Substitutions in a nanobody against a cyclic nucleotide-binding protein

The target is a cyclic nucleotide-binding domain-containing protein from Intrasporangium sp.

Target sequence: MTLRAFLRDDDLFSDVPDDLLDTIIERGSEQQVPSGRELVRQDQSGGGLHVLLDGSADVMINGKQVATLGPGDYFGEMSLIDKAPHSATVVSGPAGVKTFILSPATFQGLLDLSPHCDRVALKILTRRVRRLEEAARNTTA

Starting nanobody, numbered sequentially along the chain: DVQLQESGGGLVQAGGSLRLSCAASGSALTDYIVGWWRQAPGKEREFVARITPSGRKLLADSVKGRFTISIDSAENTLALQMNRLKPEDTAVYYCFARDVIQYWGQGTQVTVSS

This is the structural model for those sequences.
């Protein structure tokens, strides 16, 4: 599957017009990461949005694995909305991972060009709010 | 918390079909990213397919066109219809549900003989 076809089927970019999607692809980058590498680190900021294209990555919170991410998942989204520290560490899985990366500067420039990127930002914010609500419910009083 | 129970695995001839089911209790599957991973002996886990809460489906290239993933929200079950099975599809299939924390089923064995 080509990167364009992959992102078109992805939930995050599904509402983005074709011309804007082509611009996102042009301005973003693909990266192949070998096994065992930290892609983002809990309590640090930066790194941009990562969309998993192939392979897997493990989500670690306070040293404990809480999830395995696969193709179509994304992380590092806080970098696009604000500079808040990451809530988890994401480590490439045993066979490595292929990712598509958007830097915060690139995404901000896309927002300035097209209001359709507002929909992407809204999806990211909605997912973050859901994650925070679920984390609050999982914290025992 | 959500508890997941797979069923429907078994032995099948190459070219045949199987339908896996994953029954959930404790929470509605439609609130989670839900899907399937598989692991063949001696190999790393491999992504198979998933559905998002918005209903968007993604299948691995190796199964696209042969496998179909679906949710029956009334029965709170996740299904994987597997057609035109190949020996390479032999694996333990695990259903999962994820929000912040990932929940796994126990796995169900699928064996495809040549």
């Amino acid at each position: 599957m080509t990167l364009r076809a992959f992102l078109r089927d992805d939930d995050l970019f599904s509402d983005v017009p074709d011309d804007l999607l082509d611009t996102i692809i042009e301005r973003g980058s693909e990266q192949q990461v070998p096994s065992g590498r930290e892609l983002v680190r809990q309590d640090q900021s930066g790194g941009g949005l990562h969309v998993l294209l192939d392979g897997s990555a493990d989500v670690m919170i306070n040293g404990k694995q809480v999830a395995t991410l696969g193709p179509g998942d994304y992380f590092g989204e806080m970098s696009l909305i604000d500079k808040a520290p990451h809530s988890a560490t994401v480590v490439s899985g045993p066979a490595g991972v292929k990712t598509f990366i958007l830097s915060p500067a690139t995404f901000q420039g896309l927002l300035d060009l097209s209001p359709h990127c507002d929909r992407v930002a809204l999806k990211i914010l909605t997912r973050r709010v859901r994650r925070l609500e679920e984390a609050a419910r999982n914290t025992t009083a | 918390d959500v508890q997941l129970q797979e069923s429907g695995g078994g032995l099948v001839q190459a070219g045949g079909s199987l339908r896996l089911s994953c029954a959930a209790s404790g929470s509605a599957l439609t609130d989670y990213i839900v899907g399937w991973w598989r692991q063949a002996p001696g190999k790393e886990r491999e992504f198979v397919a998933r559905i998002t809460p918005s209903g968007r489906k993604l299948l691995a290239d190796s199964v696209k066109g042969r496998f179909t993933i679906s949710i029956d929200s009334a029965e709170n079950t996740l299904a994987l219809q597997m057609n035109r099975l190949k020996p390479e599809d032999t694996a333990v299939y695990y259903c999962f549900a994820r929000d912040v924390i990932q929940y796994w089923g126990q796995g169900t064995q699928v064996t495809v003989s040549s």

All structures and binding effects here are computed predictions that still await measurement.

The first mutant is Asp31Glu/Leu58Gln. In the binder, Asp31 of CDR1 has no steady partner, while Leu58 of CDR2 rests against target Phe6 and Pro71. In this variant, the predicted association is far weaker than in the starting design, which remains the baseline. No reliable binding arrangement emerges. A polar amide probably suits that nonpolar patch poorly, though Glu31 may contribute.

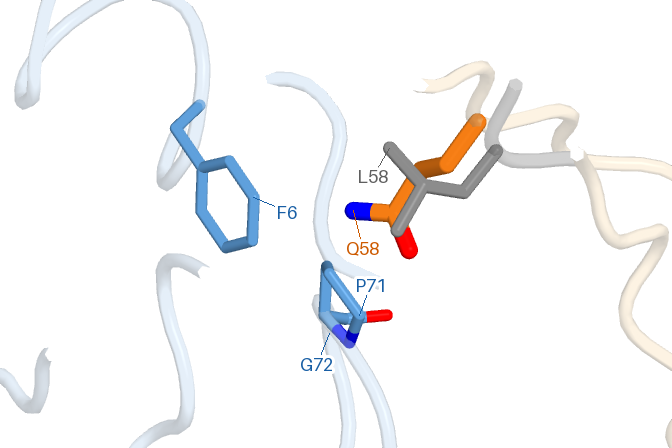
Leu58Gln is shown with target Phe6, Pro71 and Gly72, with the old side chain gray, the new one orange and target residues blue. In every panel, a dashed line is a polar contact in that particular model; the discussion ignores those that don't recur across predictions.

Tyr32His/Ile101Ser changes a CDR1 tyrosine with no steady contact and a CDR3 isoleucine that grazes target Val66 and Asn138. The pair yields a much looser predicted binder that cannot be placed with confidence, and the baseline stands. Such light contacts explain little, although the smaller, more polar residues might alter the loops' shape.

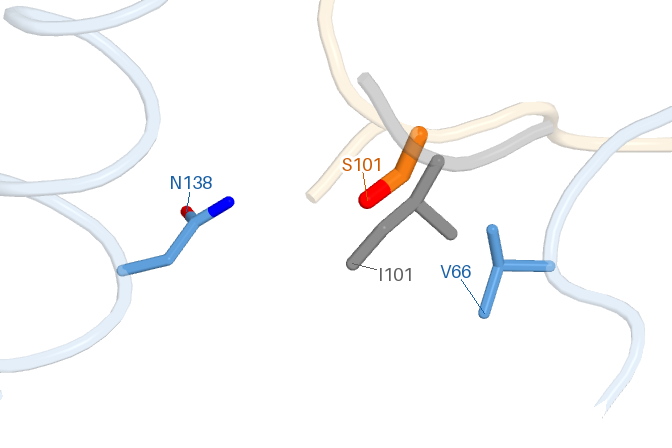
Ile101Ser is shown with target Val66 and Asn138.

In Arg50Gln/Asp99Phe, the original Arg50 of CDR2 brushes target Asp10, Pro71 and Gly72, and Asp99 of CDR3 lies against the similarly charged target Glu134. This mutant is computed to bind far less tightly than the baseline and is dropped. Its position on the target is uncertain. Any relief of charge repulsion appears outweighed by adding the bulky ring, losing the arginine, or both.

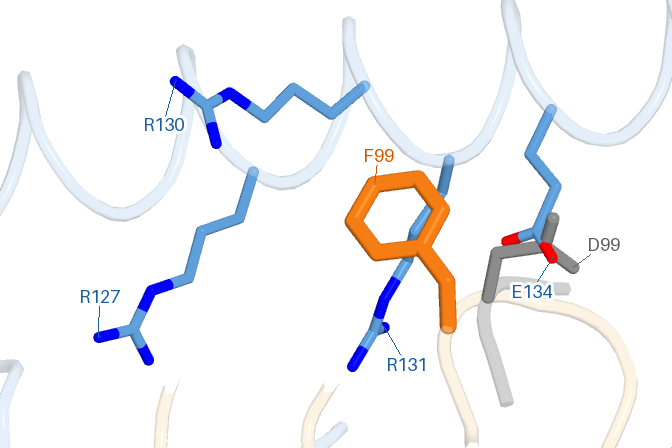
Asp99Phe is shown with target Arg127, Arg130, Arg131 and Glu134.

Leu58Ile/Gln102Arg alters the leucine on target Phe6 and Pro71, and a CDR3 glutamine that pairs backbones with target Val66, lies against Ala67 and Thr68, and hydrogen bonds to the Thr68 backbone. Should both substitutions be made, recognition is expected to deteriorate sharply, so neither is kept. No dependable complex results. Isoleucine branches closer to the backbone and arginine is longer and charged, so either could spoil a close fit.

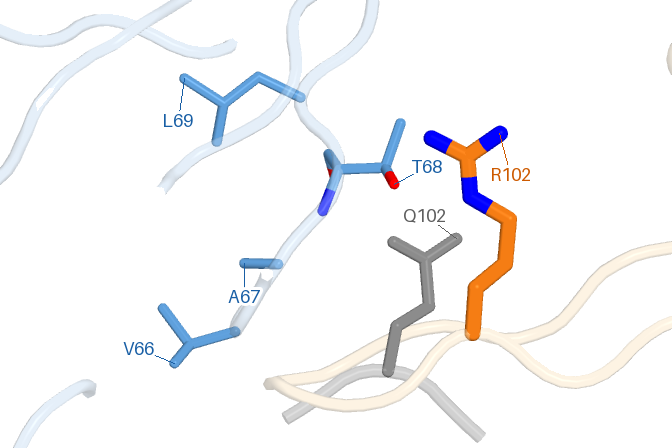
Gln102Arg is shown with target Val66, Ala67, Thr68 and Leu69.

Ser54Glu/Arg56Tyr lies within CDR2. Ser54 hydrogen bonds to target Asp11, while Arg56 leans on Asp11 and bonds to the backbone of target Arg8 and Asp9. In this variant, the modelled association is far stronger, and it becomes the baseline. Glu54 forms a salt bridge with target Arg127 despite sitting near the negative Asp11. Tyr56 lies against Asp11 and target Ser14, hydrogen bonding to the latter, and binder Arg98 gains contact with target Leu69. Either the charge pair or the ring's packing could account for the gain.

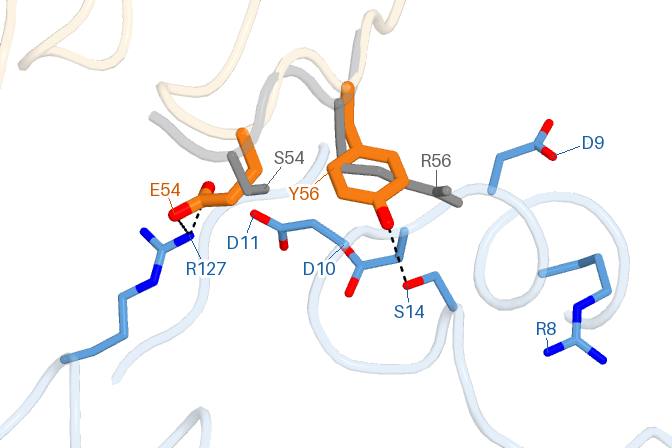
Ser54Glu/Arg56Tyr is shown with target Arg8, Asp9, Asp10, Asp11, Ser14 and Arg127.

Asp31Ser/Tyr103Lys replaces residues in CDR1 and CDR3 that make no steady target contact. It yields a tighter predicted binder, and both substitutions join the baseline. Ser31 settles against target Glu134 and binder Asp99 hydrogen bonds to target Asn138, while Lys103 finds no lasting partner. Binder Glu54 now pairs with target Arg130 in place of Arg127, and Tyr56 loses its packing against target Ser14. Removing a negative charge near Glu134 plausibly lets CDR1 approach that helix, though Lys103 may help indirectly.

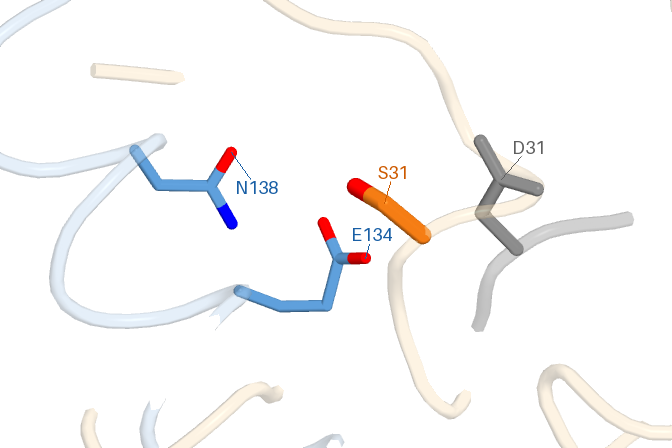
Asp31Ser is shown with target Glu134 and Asn138.

Arg50Asn/Glu54Arg changes the arginine that now skims target Pro71 and Gly72, and the glutamate paired with target Arg130. The mutant is predicted to bind far less tightly than the baseline and is set aside. It has no trustworthy placement. Arg54 might be repelled by the target's nearby arginines, but its effect cannot be separated from the loss of Arg50.

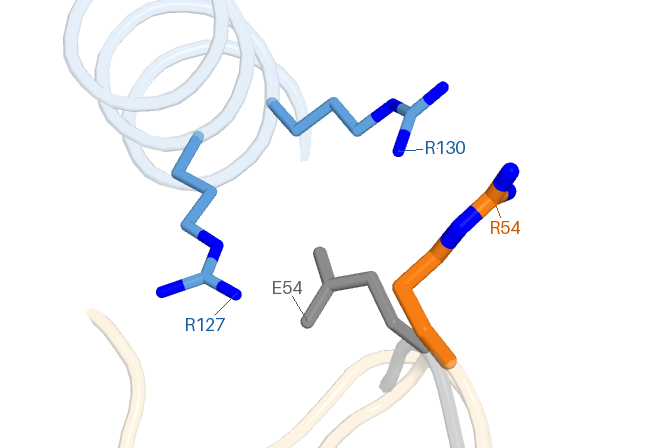
Glu54Arg, overlaid on the earlier design's pose, is shown with target Arg127 and Arg130.

Arg50Ile/Arg98Lys replaces the lightly touching Arg50 together with Arg98 of CDR3, which lies on target Ala67, hydrogen bonds to the Thr68 backbone and forms a salt bridge with Asp73. With these substitutions, computed recognition deteriorates greatly, and the baseline holds. No convincing complex appears. Lysine keeps the charge but may be unable to reproduce arginine's spread of hydrogen bonds; Ile50 could equally be responsible.

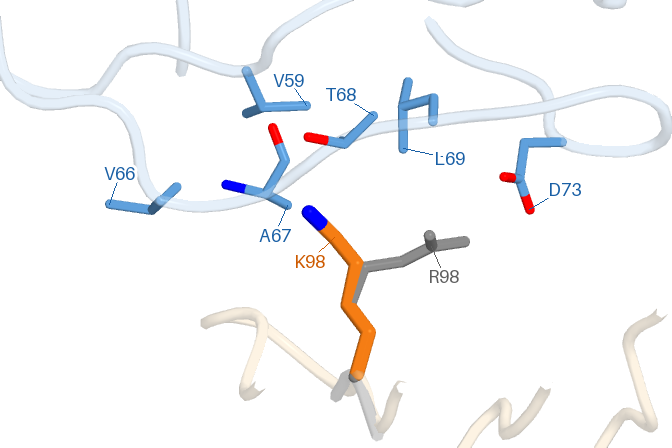
Arg98Lys, overlaid on the earlier design's pose, is shown with target Val59, Val66, Ala67, Thr68, Leu69 and Asp73.

Ser31Asp/Tyr56Arg restores two starting residues where serine touches target Glu134 and tyrosine touches target Asp11. In this variant, the predicted association is weaker than in the baseline, which is retained. Arg56 makes a salt bridge with Asp11 and binder Val100 meets target Arg131, but Asp31 brings its charge close to Glu134. Binder Asp1 and Tyr32 also lose their baseline hydrogen bonds to target Asn138, consistent with repulsion displacing this edge of the nanobody.

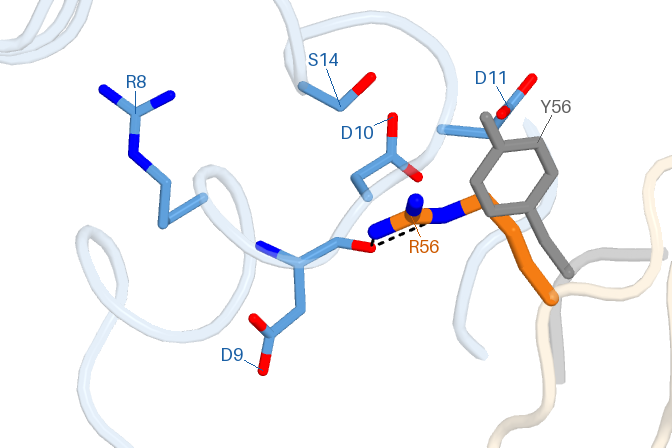
Tyr56Arg is shown with target Arg8, Asp9, Asp10, Asp11 and Ser14.

Tyr32Gln/Glu54Tyr exchanges the tyrosine that rests on and bonds to target Asn138, and the glutamate paired with target Arg130. It yields a looser modelled binder and is not adopted. Gln32 has no steady contact, while Tyr54 lies against target Arg127 and binder Tyr56 regains target Ser14. Binder Asp1 loses its bond to Asn138, and Asp99 leaves target Ala135. The new packing apparently fails to repay the contacts lost along this helix.

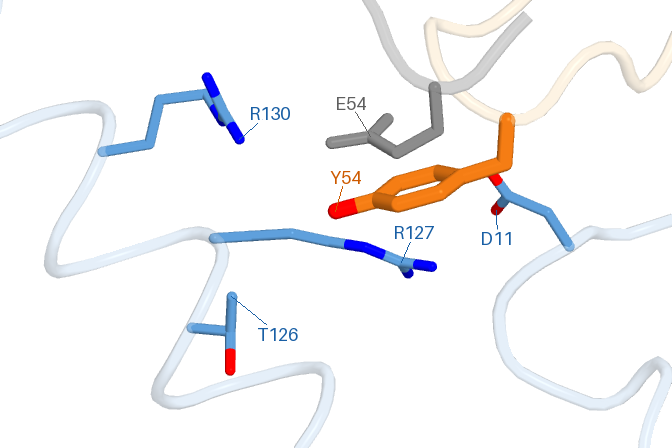
Glu54Tyr is shown with target Asp11, Thr126, Arg127 and Arg130.

Tyr32Asn/Arg50Tyr again changes the tyrosine on target Asn138, along with the arginine beside target Pro71 and Gly72. This mutant is computed to bind much less tightly, leaving the baseline in place. Its binding geometry is unresolved. Asparagine may be too short to reach Asn138, and a rigid ring may fit poorly at position 50.

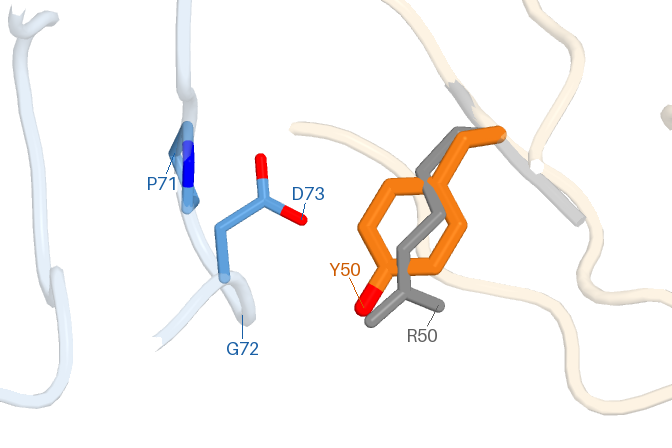
Arg50Tyr, overlaid on the earlier design's pose, is shown with target Pro71, Gly72 and Asp73.

Arg50Val/Val100Leu alters two lightly engaged residues: Arg50 and the CDR3 valine that grazes target Ile61, Val66, Ala67 and Ala135. Should both be changed, recognition is expected to fall steeply, so the baseline stays. No credible placement is found. The longer leucine could crowd the site, but losing Arg50 might suffice.

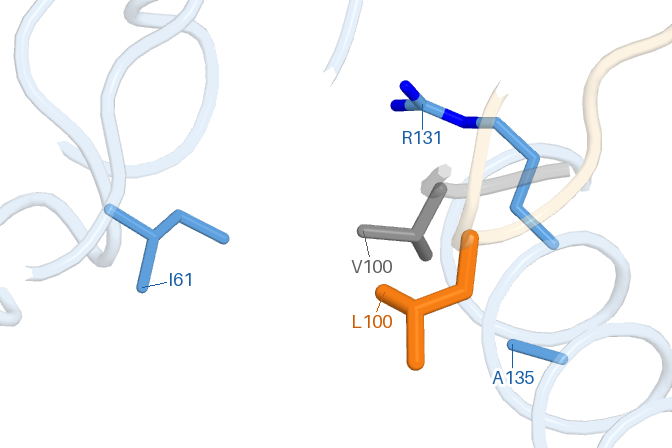
Val100Leu, overlaid on the earlier design's pose, is shown with target Ile61, Arg131 and Ala135.

Glu54Leu/Asp99Lys replaces two acids: Glu54 pairs with target Arg130, and Asp99 touches target Ala135 and bonds to Asn138. In this variant, the computed association is far weaker, and neither substitution is kept. Leu54 has no steady partner and Lys99 lies against target Glu134. Binder Trp37, Tyr56 and Val100 gain packing, but Ser31 leaves Glu134, and Asp1 and Tyr32 lose their bonds to Asn138. A more positive binder surface probably suits this arginine-rich helix less well.

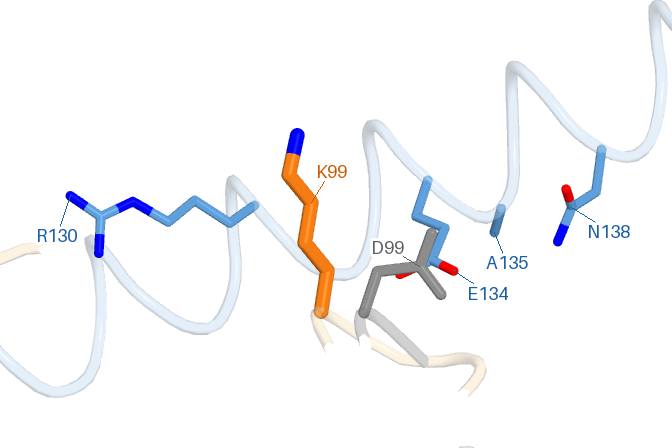
Asp99Lys is shown with target Arg130, Glu134, Ala135 and Asn138.

Arg50Leu/Val100Ile revisits the arginine skimming target Pro71 and Gly72 and the valine near target Ile61 and Ala135. It yields a far looser predicted binder with no reliable placement, and is discarded. The sparse contacts do not explain this. Since isoleucine is a modest change from valine, suspicion again falls on losing Arg50.

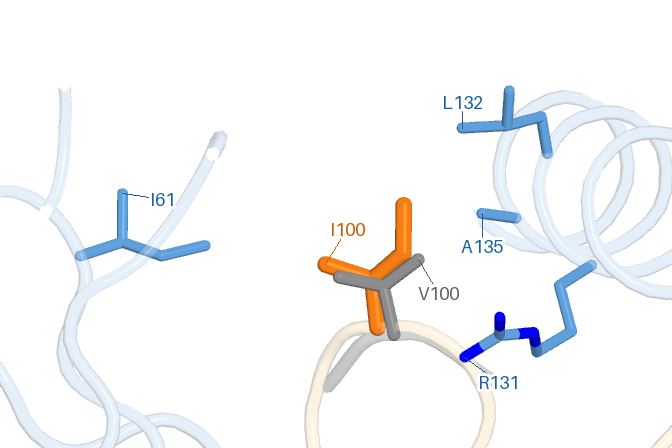
Val100Ile, overlaid on the earlier design's pose, is shown with target Ile61, Arg131, Leu132 and Ala135.

Ser27Arg/Glu54Gln changes a CDR1 serine that brushes target Asn138 and neutralizes the partner of target Arg130. The mutant is predicted to bind about as tightly as the baseline, which stays unchanged. Arg27 only grazes target Arg137 and Asn138, as Gln54 does target Asp11 and Arg127. Binder Ser31 leaves target Glu134, and Asp1 and Tyr32 lose their bonds to Asn138. These contacts and the salt bridge therefore seem dispensable here, unless Arg27 compensates in a way its contacts do not reveal.

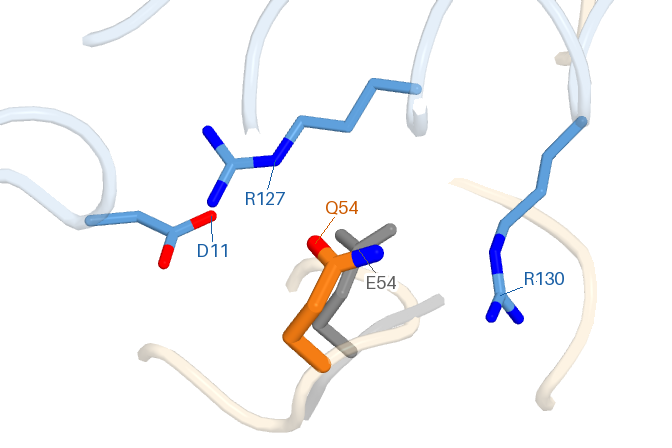
Glu54Gln is shown with target Asp11, Arg127 and Arg130.

Glu54Gly/Tyr56Arg replaces the CDR2 partners of target Arg130 and Asp11, respectively. With both substitutions, modelled recognition deteriorates, and the baseline is kept. Gly54 scarcely reaches Asp11. Arg56 bonds to the backbone of target Arg8 and Asp9 and forms salt bridges with Asp9 and Asp11, while binder Thr52 bonds to Asp11. However, binder Asp1, Ser31 and Tyr32 lose contacts around target Glu134 and Asn138. Surface salt bridges may return little once water is displaced, and glycine may loosen the loop.

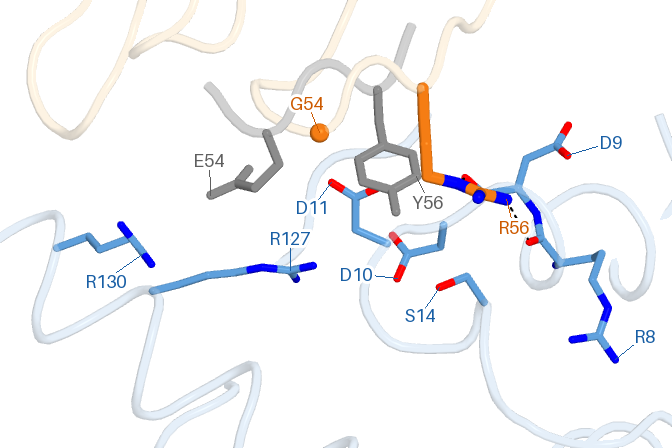
Glu54Gly/Tyr56Arg is shown with target Arg8, Asp9, Asp10, Asp11, Ser14, Arg127 and Arg130.

Arg98Ile/Ile101Leu changes the CDR3 arginine engaging target Ala67, Thr68 and Asp73, and the isoleucine resting on target Val66. In this variant, the predicted association is far weaker than in the baseline, and it is not kept. No dependable complex forms. Ile98 can supply neither a salt bridge nor a side-chain hydrogen bond, a likely cost, although the altered branching at 101 may also matter.

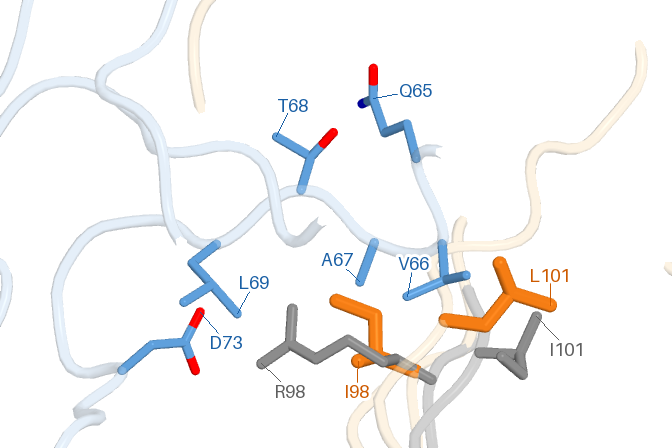
Arg98Ile/Ile101Leu, overlaid on the earlier design's pose, is shown with target Gln65, Val66, Ala67, Thr68, Leu69 and Asp73.

The best design overall is Asp31Ser/Ser54Glu/Arg56Tyr/Tyr103Lys. It is predicted to bind far better than the start, with moderate confidence in its interface.

Final sequence: DVQLQESGGGLVQAGGSLRLSCAASGSALTSYIVGWWRQAPGKEREFVARITPEGYKLLADSVKGRFTISIDSAENTLALQMNRLKPEDTAVYYCFARDVIQKWGQGTQVTVSS

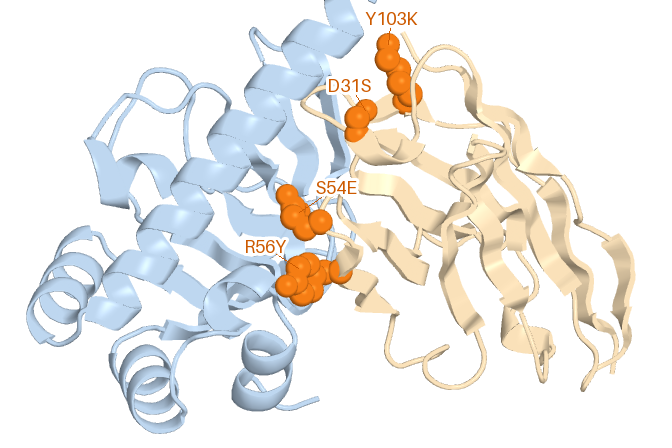
The final complex is shown with the target pale blue, the binder pale orange and side chains that differ from the start as orange spheres.

The predictions favor a binder whose CDR3 follows the target strand from Val66 to Thr68, with Gln102 hydrogen bonding to its backbone, nonpolar Ile101 against Val66, and Arg98 reaching target Asp73. Binder Leu58 and framework Phe47 cover target Pro71, Leu58 also meets Phe6, and framework Trp37 lies over target Ser56, Thr68 and Gly70. Framework Lys64 pairs with target Asp9, though no substitution tests the framework's role.

Along the target helix from Arg127 to Asn138, they favor a small neutral serine at binder position 31, tyrosine at 32, aspartate at 99 and glutamate at 54, where glutamine is tolerated alongside Arg27. Beside target Asp11, designs with tyrosine at 56 fare better than those with arginine, despite arginine's salt bridges.

They disfavor an acid at 31, positive charge at 54 or 99, and even conservative changes at 58, 98, 100 and 101. Arg50 is best retained too, since every mutant lacking it is predicted to fare far worse despite its faint contacts. All substitutions come in pairs, so each preference at a single position remains an inference.